Target, the BlaR1 sensor-transducer from Bacillales (possibly one domain of it): MIKKNEKYELYGKTGTGIVNGKYNNGWFVGYVITNHDKYYFATHLSDGNPSGKNAELISEKILKEMGVLNGQ
Starting binder, a nanobody: QVQLQESGGGLVQAGGSLRLSCAASGNIEGLDYMGWYRQAPGKEREFVAAIYKNVMAMYADSVKGRFTISRDNAKNTVYLQMNSLKPEDTAVYYCASDKKNYWGQGTQVTVSS

Backbone model:
């Protein structure tokens, strides 16, 4: 469990691919449970600052922007 | 102004596959979100799948593992690959974009037993 509050529970796993000592890709795969629904998602970053932590942060930002998390 | 056009619907036997397309045109600059919703007779419209900037795909629990969403940015087209179709997947499928501000007219999918 990554995050839980009165509106949702967020679960997932991250990963970071490192090539030649540098981040090459990042991913976050998980699901979110709301009062009404369960949504599965997968996020993959391959440029910019591509870490698993950034994939998780971007996933949370996108879920909020779409209204899934109801907290924004 | 954005126009969305769905295609690829039809009649298929249970267990079969269909691929839906949604082509976007018009002022499509900055379209980050594109997704699929469906509405069966007598039911409210429900979320199926969405893709955001080719970095995140999201699915309803009912279609996870059977449906795959993808995007071709060169064609401004989003696809929904629907496998292992069931009669309960029968619905009008709508393409939507930009936080549901734009909708297509829908394409019928009918899955017979």
């Amino acid at each position: 469990m990554i995050k839980k509050n009165e509106k949702y529970e967020l679960y997932g796993k991250t990963g970071t691919g490192i090539v030649n000592g540098k981040y090459n890709n990042g991913w976050f795969v998980g699901y979110v449970i709301t009062n009404h629904d369960k949504y599965y998602f997968a996020t993959h970053l391959s440029d910019g600052n591509p870490s698993g932590k950034n994939a998780e942060l971007i996933s949370e930002k996108i879920l909020k922007e779409m209204g899934v998390l109801n907290g924004q | 102004q954005v126009q969305l056009q769905e295609s690829g619907g039809g009649l298929v036997q249970a267990g079969g596959s269909l691929r839906l397309s949604c082509a976007a045109s018009g002022n499509i600059e900055g379209l980050d979100y594109m997704g699929w919703y469906r509405q069966a007779p007598g039911k409210e419209r429900e979320f199926v799948a969405a893709i955001y900037k080719n970095v995140m795909a999201m699915y309803a629990d009912s279609v996870k593992g059977r449906f795959t969403i993808s995007r071709d940015n060169a064609k401004n087209t989003v696809y929904l690959q629907m496998n292992s179709l069931k009669p309960e997947d029968t619905a009008v499928y709508y393409c939507a974009s930009d936080k549901k501000n734009y909708w297509g007219q829908g394409t019928q999918v009918t899955v017979s037993s």

BlaR1 is the bacterial membrane protein that senses beta-lactam antibiotics and switches on resistance. No binder described here was ever made or tested; every structure, contact and binding effect is a computed prediction.

The site on the target has two parts: a strand running from Lys38 to Leu45, and a helix contributing Ile58, Ser59, Ile62, Leu63, Glu65 and Met66. The starting nanobody met the strand mainly through its second binding loop, CDR2. Binder residues Val55, Ala57, Tyr59 and Asp61 made backbone hydrogen bonds to target residues His44, Ala42, Tyr40 and Lys38 in turn. Between them, Met56 reached into a greasy patch formed by Phe41, Thr43, Ser59, Ile62 and Leu63, while Met58 lay against Tyr39, Phe41, Met66 and Val68. Tyr33 in CDR1 touched Met66, Tyr52 touched Ile62, and Lys99 in CDR3 lay near Glu65. The starting design was the first baseline, and each mutant below was compared with the best design so far.

## Mutant 1: Y52W and A57T

In terms of binding the target, Y52W with A57T was predicted to make the binder superior to the baseline, and the pair was carried forward. Tyr52 had rested on the target's Ile62; Trp52 kept that contact and added Met66. Thr57 held the same backbone hydrogen bond to Ala42 that Ala57 had made. Elsewhere, the binder's Met58 lost its contact with Val68. The larger aromatic surface of tryptophan may have helped against the helix, though the two changes were not separated.

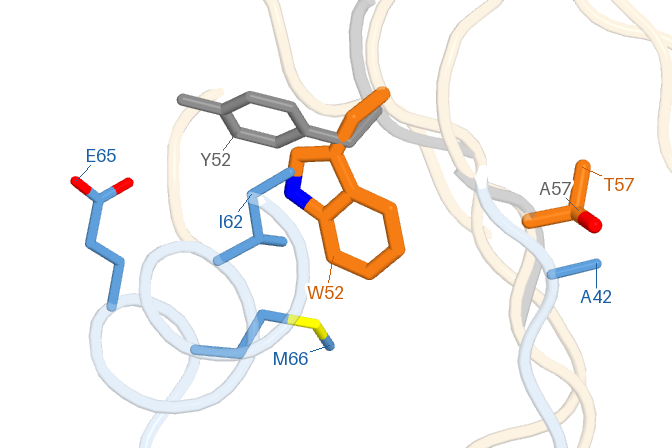
Close-up of Y52W and A57T, with the old side chains gray, the new ones orange and target residues Ala42, Ile62, Glu65 and Met66 blue. In every panel, a dashed line is a polar contact in that particular model; the description keeps to bonds found in a majority of the models.

## Mutant 2: A50I and M56L

The binding verdict on A50I plus M56L was a predicted improvement, and this mutant became the baseline. Ala50 had made no steady contact with the target, whereas Ile50 lay against Met66. Leu56 touched fewer residues than Met56, keeping Ser59 and Ile62 but losing Phe41, Thr43 and Leu63. Tyr33, itself unchanged, now also touched Ile62 and hydrogen-bonded to Glu65. A plausible reason for the gain is the added greasy contact at position 50, but the pair was tested only together.

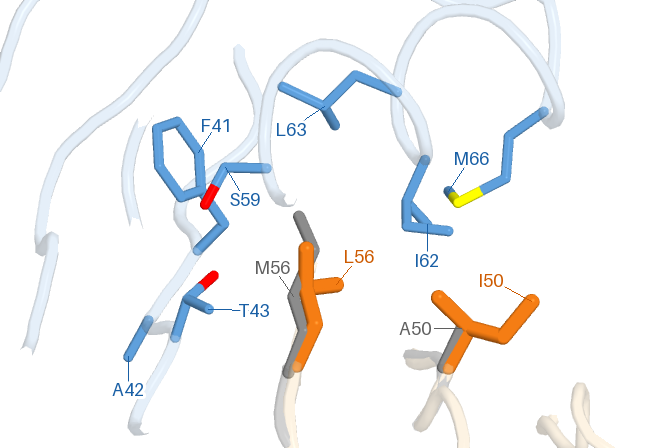
Close-up of A50I and M56L, with target residues Phe41, Ala42, Thr43, Ser59, Ile62, Leu63 and Met66.

## Mutant 3: Y33F, T57D and Y59E

All told, the variant with Y33F, T57D and Y59E was predicted to bind the target far more weakly, so the baseline stood. In that baseline, Tyr33 touched Ile62 and Met66 and hydrogen-bonded to Glu65, while Thr57 and Tyr59 made backbone hydrogen bonds to Ala42 and Tyr40. The mutant's placement on the target was too uncertain for its new contacts to be read. One likely contributor is that phenylalanine has no hydroxyl with which to replace tyrosine's bond to Glu65. The two added acids may matter as well, and nothing here separates the three.

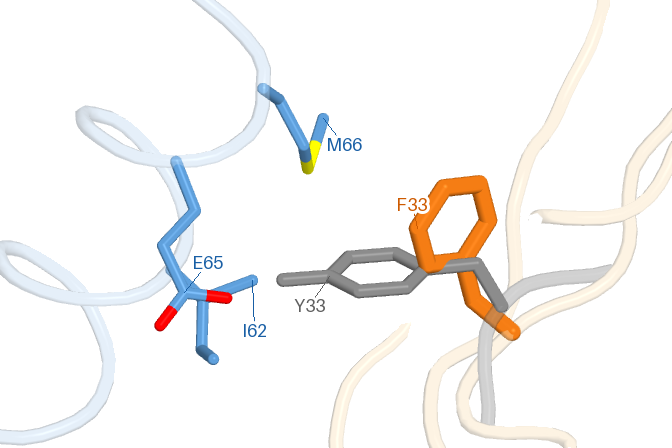
Close-up of Y33F, the variant laid onto the earlier design's pose, with target residues Ile62, Glu65 and Met66.

## Mutant 4: V55N and Y59M

Here it was the variant with V55N and Y59M whose binding was assessed, and it was predicted to be much weaker than that of the baseline, which was kept. Val55 had lain against the target's Leu45 and made a backbone hydrogen bond to His44; Tyr59 had made one to Tyr40. The model gave no dependable position for the mutant, so the fate of those contacts is unknown. Asparagine is polar and probably suits the neighborhood of Leu45 less well than valine, but Y59M could share the blame.

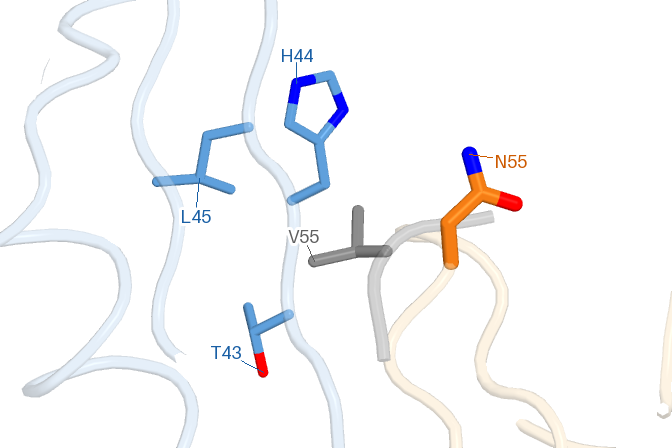
Close-up of V55N, the variant laid onto the earlier design's pose, with target residues Thr43, His44 and Leu45.

## Mutant 5: V55Y and Y59F

In terms of binding the target, V55Y with Y59F presumably made the binder inferior to the baseline, which did not change. Yet the listed contacts were all preserved. Tyr55 still touched Leu45 and kept the backbone bond to His44, and Phe59 kept the backbone bond to Tyr40. The contacts therefore do not explain the predicted loss. The much greater bulk of tyrosine at position 55 is one possible cause, but only a guess.

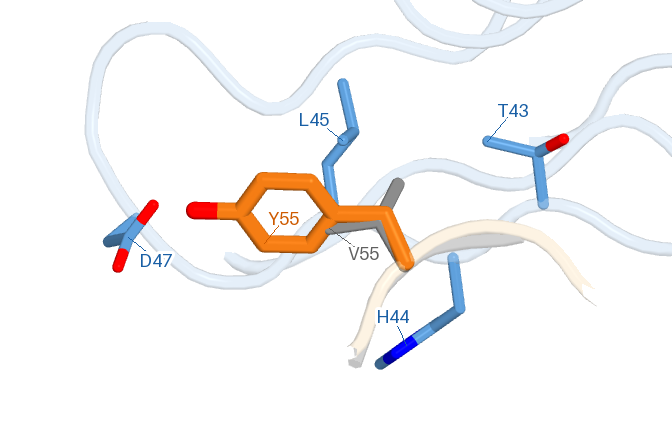
Close-up of V55Y, with target residues Thr43, His44, Leu45 and Asp47.

## Mutant 6: Y33W, I50L and Y59Q

The binding verdict for Y33W, I50L and Y59Q together was a predicted worsening, and the baseline stayed in place. Trp33 still touched Met66 but lost both Ile62 and the hydrogen bond to Glu65. Leu50 kept Ile50's contact with Met66, and Gln59 kept the backbone bond to Tyr40. The visible losses were thus all at position 33, which suggests that tyrosine's polar link to Glu65 mattered there as well as its aromatic ring.

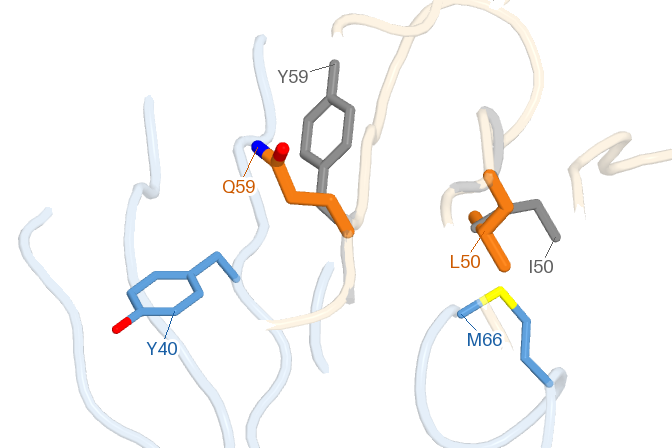
Close-up of I50L and Y59Q, with target residues Tyr40 and Met66.

## Mutant 7: N54E, V55D and T57L

All told, the variant carrying N54E, V55D and T57L was predicted to bind the target much more weakly, and it was dropped. Asn54 had only grazed His44, and Glu54 made no steady contact. Asp55 kept Val55's contact with Leu45 and its backbone bond to His44, and Leu57 kept the backbone bond to Ala42. Around them, Met58 gained Leu63 and Lys99 gained Glu65, while Asp61 lost a hydrogen bond to Tyr40. A likely cost was the charge of aspartate set against greasy Leu45, though three changes were made at once.

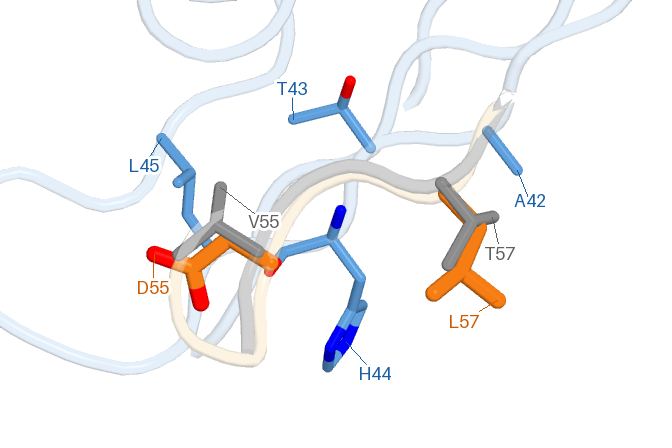
Close-up of V55D and T57L, with target residues Ala42, Thr43, His44 and Leu45.

## Mutant 8: Y33L and I50E

The variant assessed here was Y33L with I50E, and its predicted binding was far weaker than that of the baseline, which was retained. Tyr33 had contributed contacts with Ile62 and Met66 plus the hydrogen bond to Glu65, and Ile50 had lain against Met66. No reliable placement emerged for the mutant, so its own contacts cannot be described. Glutamate at position 50 would bring a negative charge to a spot where a greasy side chain had met methionine, a probable handicap.

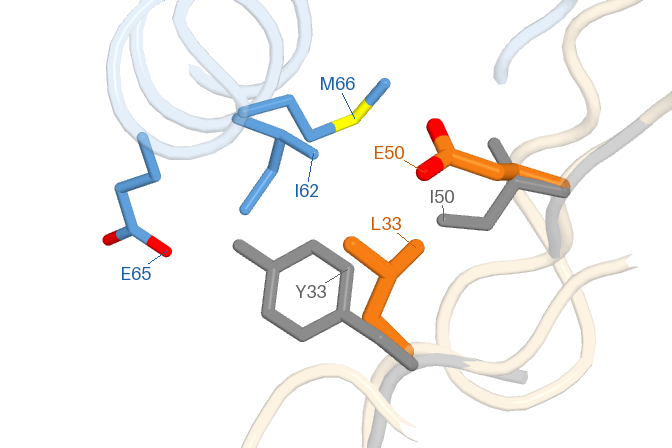
Close-up of Y33L and I50E, the variant laid onto the earlier design's pose, with target residues Ile62, Glu65 and Met66.

## Mutant 9: V55E, L56V and Y59H

In terms of binding the target, V55E, L56V and Y59H together were expected to leave the binder far inferior to the baseline, which remained. The residues replaced were Val55, beside Leu45 and bonded to His44; Leu56, against Ser59 and Ile62; and Tyr59, bonded through its backbone to Tyr40. Again the mutant's pose was too doubtful to interpret. As with aspartate, a charged glutamate next to Leu45 looks unfavorable, but the triple change leaves its share unknown.

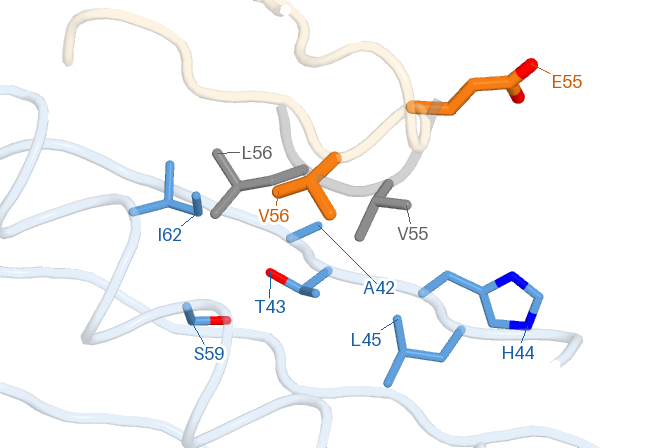
Close-up of V55E and L56V, the variant laid onto the earlier design's pose, with target residues Ala42, Thr43, His44, Leu45, Ser59 and Ile62.

## Mutant 10: Y33V, V55I and L56V

The binding verdict on Y33V, V55I and L56V was a large predicted worsening, so the baseline was unchanged. Val33 did little more than graze Met66, losing Ile62 and the bond to Glu65. Ile55 reproduced Val55's contacts with His44 and Leu45. Val56 stayed on Ile62 but exchanged Ser59 for Thr43. The clearest loss was at position 33, where valine is smaller than tyrosine and has no polar group to offer Glu65.

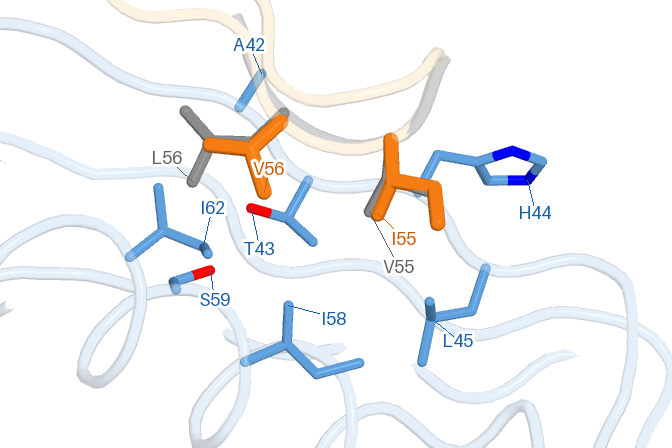
Close-up of V55I and L56V, with target residues Ala42, Thr43, His44, Leu45, Ile58, Ser59 and Ile62.

## Mutant 11: Y33M and L56I

All told, the variant with Y33M and L56I was predicted to bind the target more weakly, and the baseline was kept. Met33 held on to Met66 but lost Ile62 and the hydrogen bond to Glu65. Ile56 touched Thr43 and Ile62, no longer Ser59. Lys99 picked up a contact with Glu65, which evidently did not make up the difference in the prediction. Methionine is long enough to reach the helix but cannot replace tyrosine's hydroxyl, a likely part of the cost.

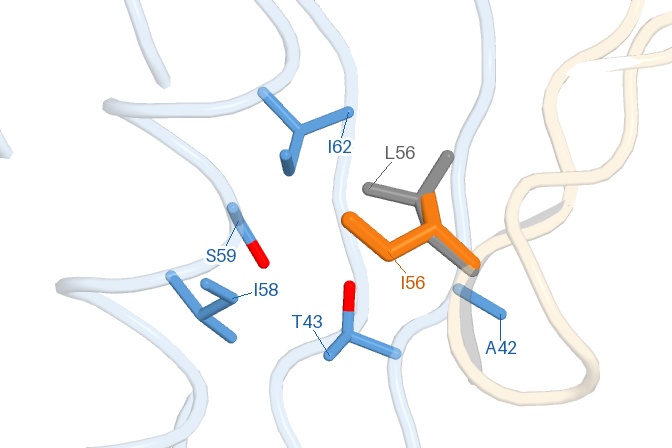
Close-up of L56I, with target residues Ala42, Thr43, Ile58, Ser59 and Ile62.

## Mutant 12: I50D, V55I and L56F

The variant assessed next carried I50D, V55I and L56F, and its predicted binding was far weaker than the baseline's; none of the changes was adopted. They replaced Ile50 against Met66, Val55 at His44 and Leu45, and Leu56 against Ser59 and Ile62. With no trustworthy pose, the new contacts are unknown. Aspartate's charge facing Met66 is a reasonable suspect. The result says little about phenylalanine at position 56, which was never seen here without the other two changes.

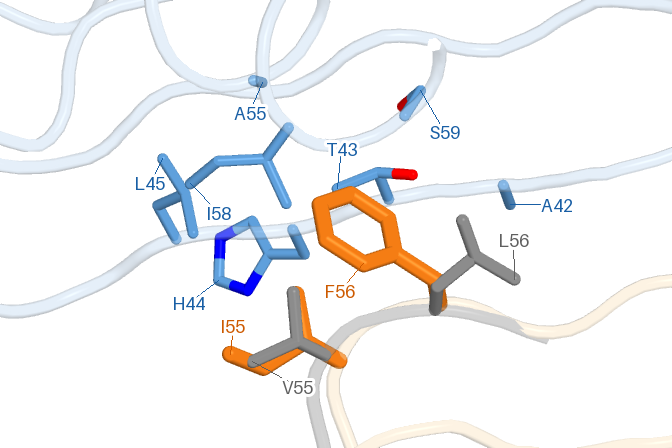
Close-up of V55I and L56F, the variant laid onto the earlier design's pose, with target residues Ala42, Thr43, His44, Leu45, Ala55, Ile58 and Ser59.

## Mutant 13: I50P and T57V

In terms of binding the target, I50P with T57V was predicted to make the binder far inferior to the baseline, which stood. Pro50 still touched Met66, and Val57 kept the backbone bond to Ala42. The loss appeared next door: the unchanged Tyr33 gave up both Ile62 and its hydrogen bond to Glu65. That lost polar contact may account for part of the drop, though which change caused it is unclear.

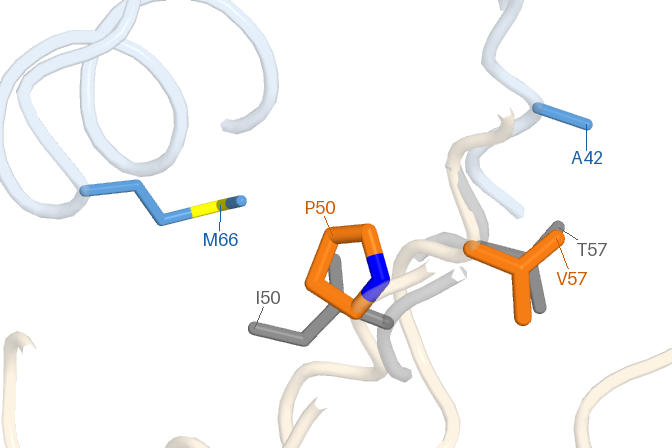
Close-up of I50P and T57V, with target residues Ala42 and Met66.

## Mutant 14: W52A, L56F and Y59F

The binding verdict for W52A, L56F and Y59F together was a predicted improvement, and this mutant became the new baseline. Trp52 had touched Ile58 and Ile62; Ala52 kept only Ile62. Phe56 spread over Phe41, Ser59, Ile62 and Leu63, where Leu56 had met only Ser59 and Ile62. Phe59 kept the backbone bond to Tyr40. Nearby, Lys53 gained Ile62 and a salt bridge with Glu65, and Val55 gained Thr43. Perhaps the small alanine left room for Lys53 to approach its opposite charge, but the three changes were not tested apart.

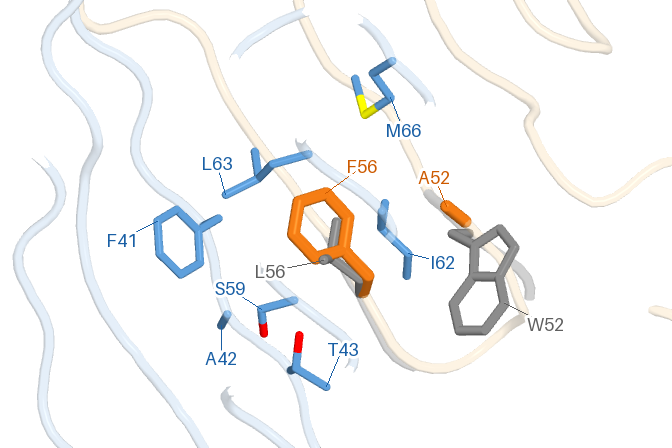
Close-up of W52A and L56F, with target residues Phe41, Ala42, Thr43, Ser59, Ile62, Leu63 and Met66.

## Mutant 15: Y33G, F56T and F59Y

All told, the variant with Y33G, F56T and F59Y was predicted to bind the target far more weakly, so the baseline held. Gly33 made no steady contact, forfeiting Ile62, Met66 and the bond to Glu65. Thr56 hydrogen-bonded to Thr43 and touched Ile62, but lost Phe41, Ser59 and Leu63. Tyr59 kept the backbone bond to Tyr40. Met58 gained Leu63 and Lys99 lost Glu65. The drop plausibly reflects two aromatic side chains giving way to much smaller ones.

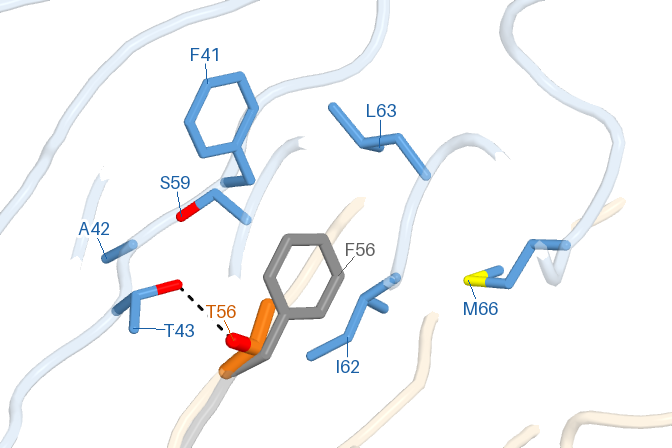
Close-up of F56T, with target residues Phe41, Ala42, Thr43, Ser59, Ile62, Leu63 and Met66.

## Mutant 16: I50L and A52L

The variant under assessment was I50L with A52L, and its binding was predicted to be weaker than that of the baseline, which was left as it was. Both leucines kept the contacts of the residues they replaced, Leu50 with Met66 and Leu52 with Ile62. The losses fell on their neighbors: Lys53 let go of Ile62 and its salt bridge with Glu65, and Val55 lost Thr43. Leucine's extra size at position 52 may have crowded Lys53, although I50L cannot be excluded.

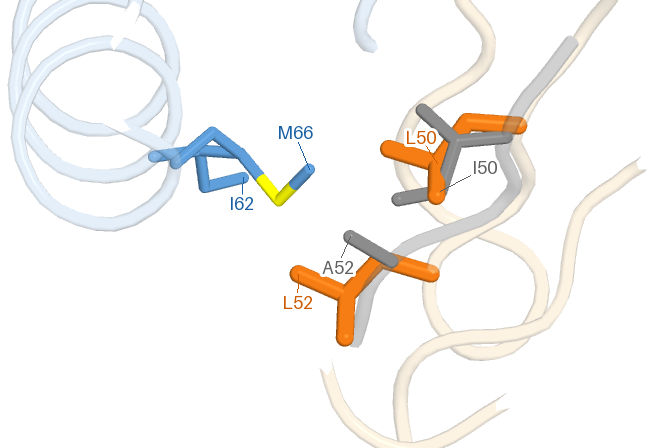
Close-up of I50L and A52L, with target residues Ile62 and Met66.

## Mutant 17: F56H and T57M

In terms of binding the target, F56H with T57M presumably made the binder inferior to the baseline, and neither change was kept. His56 touched everything Phe56 had and added a hydrogen bond to Thr43. Met57 kept the backbone bond to Ala42. However, Tyr33 lost Ile62, and Lys53 now sat close to the target's Lys61, a like charge; Met58 gained Val68. Repulsion between the two lysines could be part of the cost.

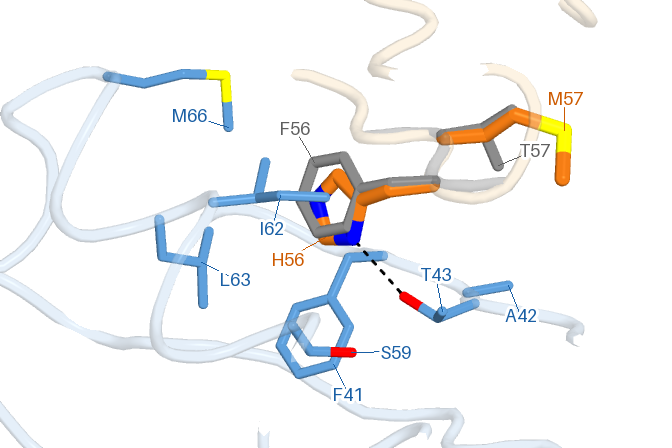
Close-up of F56H and T57M, with target residues Phe41, Ala42, Thr43, Ser59, Ile62, Leu63 and Met66.

## The best design

The best design overall was the mutant with W52A, L56F and Y59F, built on the earlier A57T and A50I. It was predicted to bind far better than the starting nanobody, through a confidently modelled interface.

Final binder: QVQLQESGGGLVQAGGSLRLSCAASGNIEGLDYMGWYRQAPGKEREFVAIIAKNVFTMFADSVKGRFTISRDNAKNTVYLQMNSLKPEDTAVYYCASDKKNYWGQGTQVTVSS

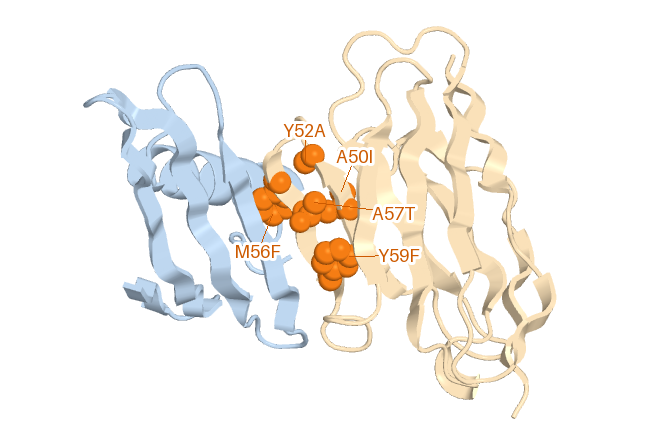
The whole final complex, with the target pale blue, the binder pale orange and the side chains that differ from the start shown as orange spheres.

## What this target wants from a binder

The predictions favor a binder that pairs its backbone with the target's strand and sets greasy and aromatic side chains against the helix. Binder positions 55, 57, 59 and 61 carry the pairing, but intact backbone bonds were not enough: several mutants kept them and were still predicted to be worse.

At position 33, tyrosine is favored, since it offers both an aromatic ring to Ile62 and Met66 and a hydrogen bond to Glu65. Every replacement appeared in a weaker mutant, always alongside other changes. At position 50, isoleucine against Met66 did best; acids and proline appeared only in much weaker mutants, and leucine only in weaker ones. At position 55, valine beside Leu45 was never bettered, and polar, charged or bulkier substitutes are best avoided.

Position 56 faces the greasy patch between strand and helix. Phenylalanine covers it broadly and belongs to the best design, though it also appeared in a poor mutant alongside I50D. At position 52, the preference depended on context: tryptophan came with an early gain, yet alanine came with a later one, when Lys53 reached Glu65. A small residue there, with lysine at 53, looks like the better combination.

Position 57 seems to favor threonine, and position 59 accepted phenylalanine in the best design but not in every setting. Because no change was tested alone, these remain preferences of whole combinations, not proven effects of single residues.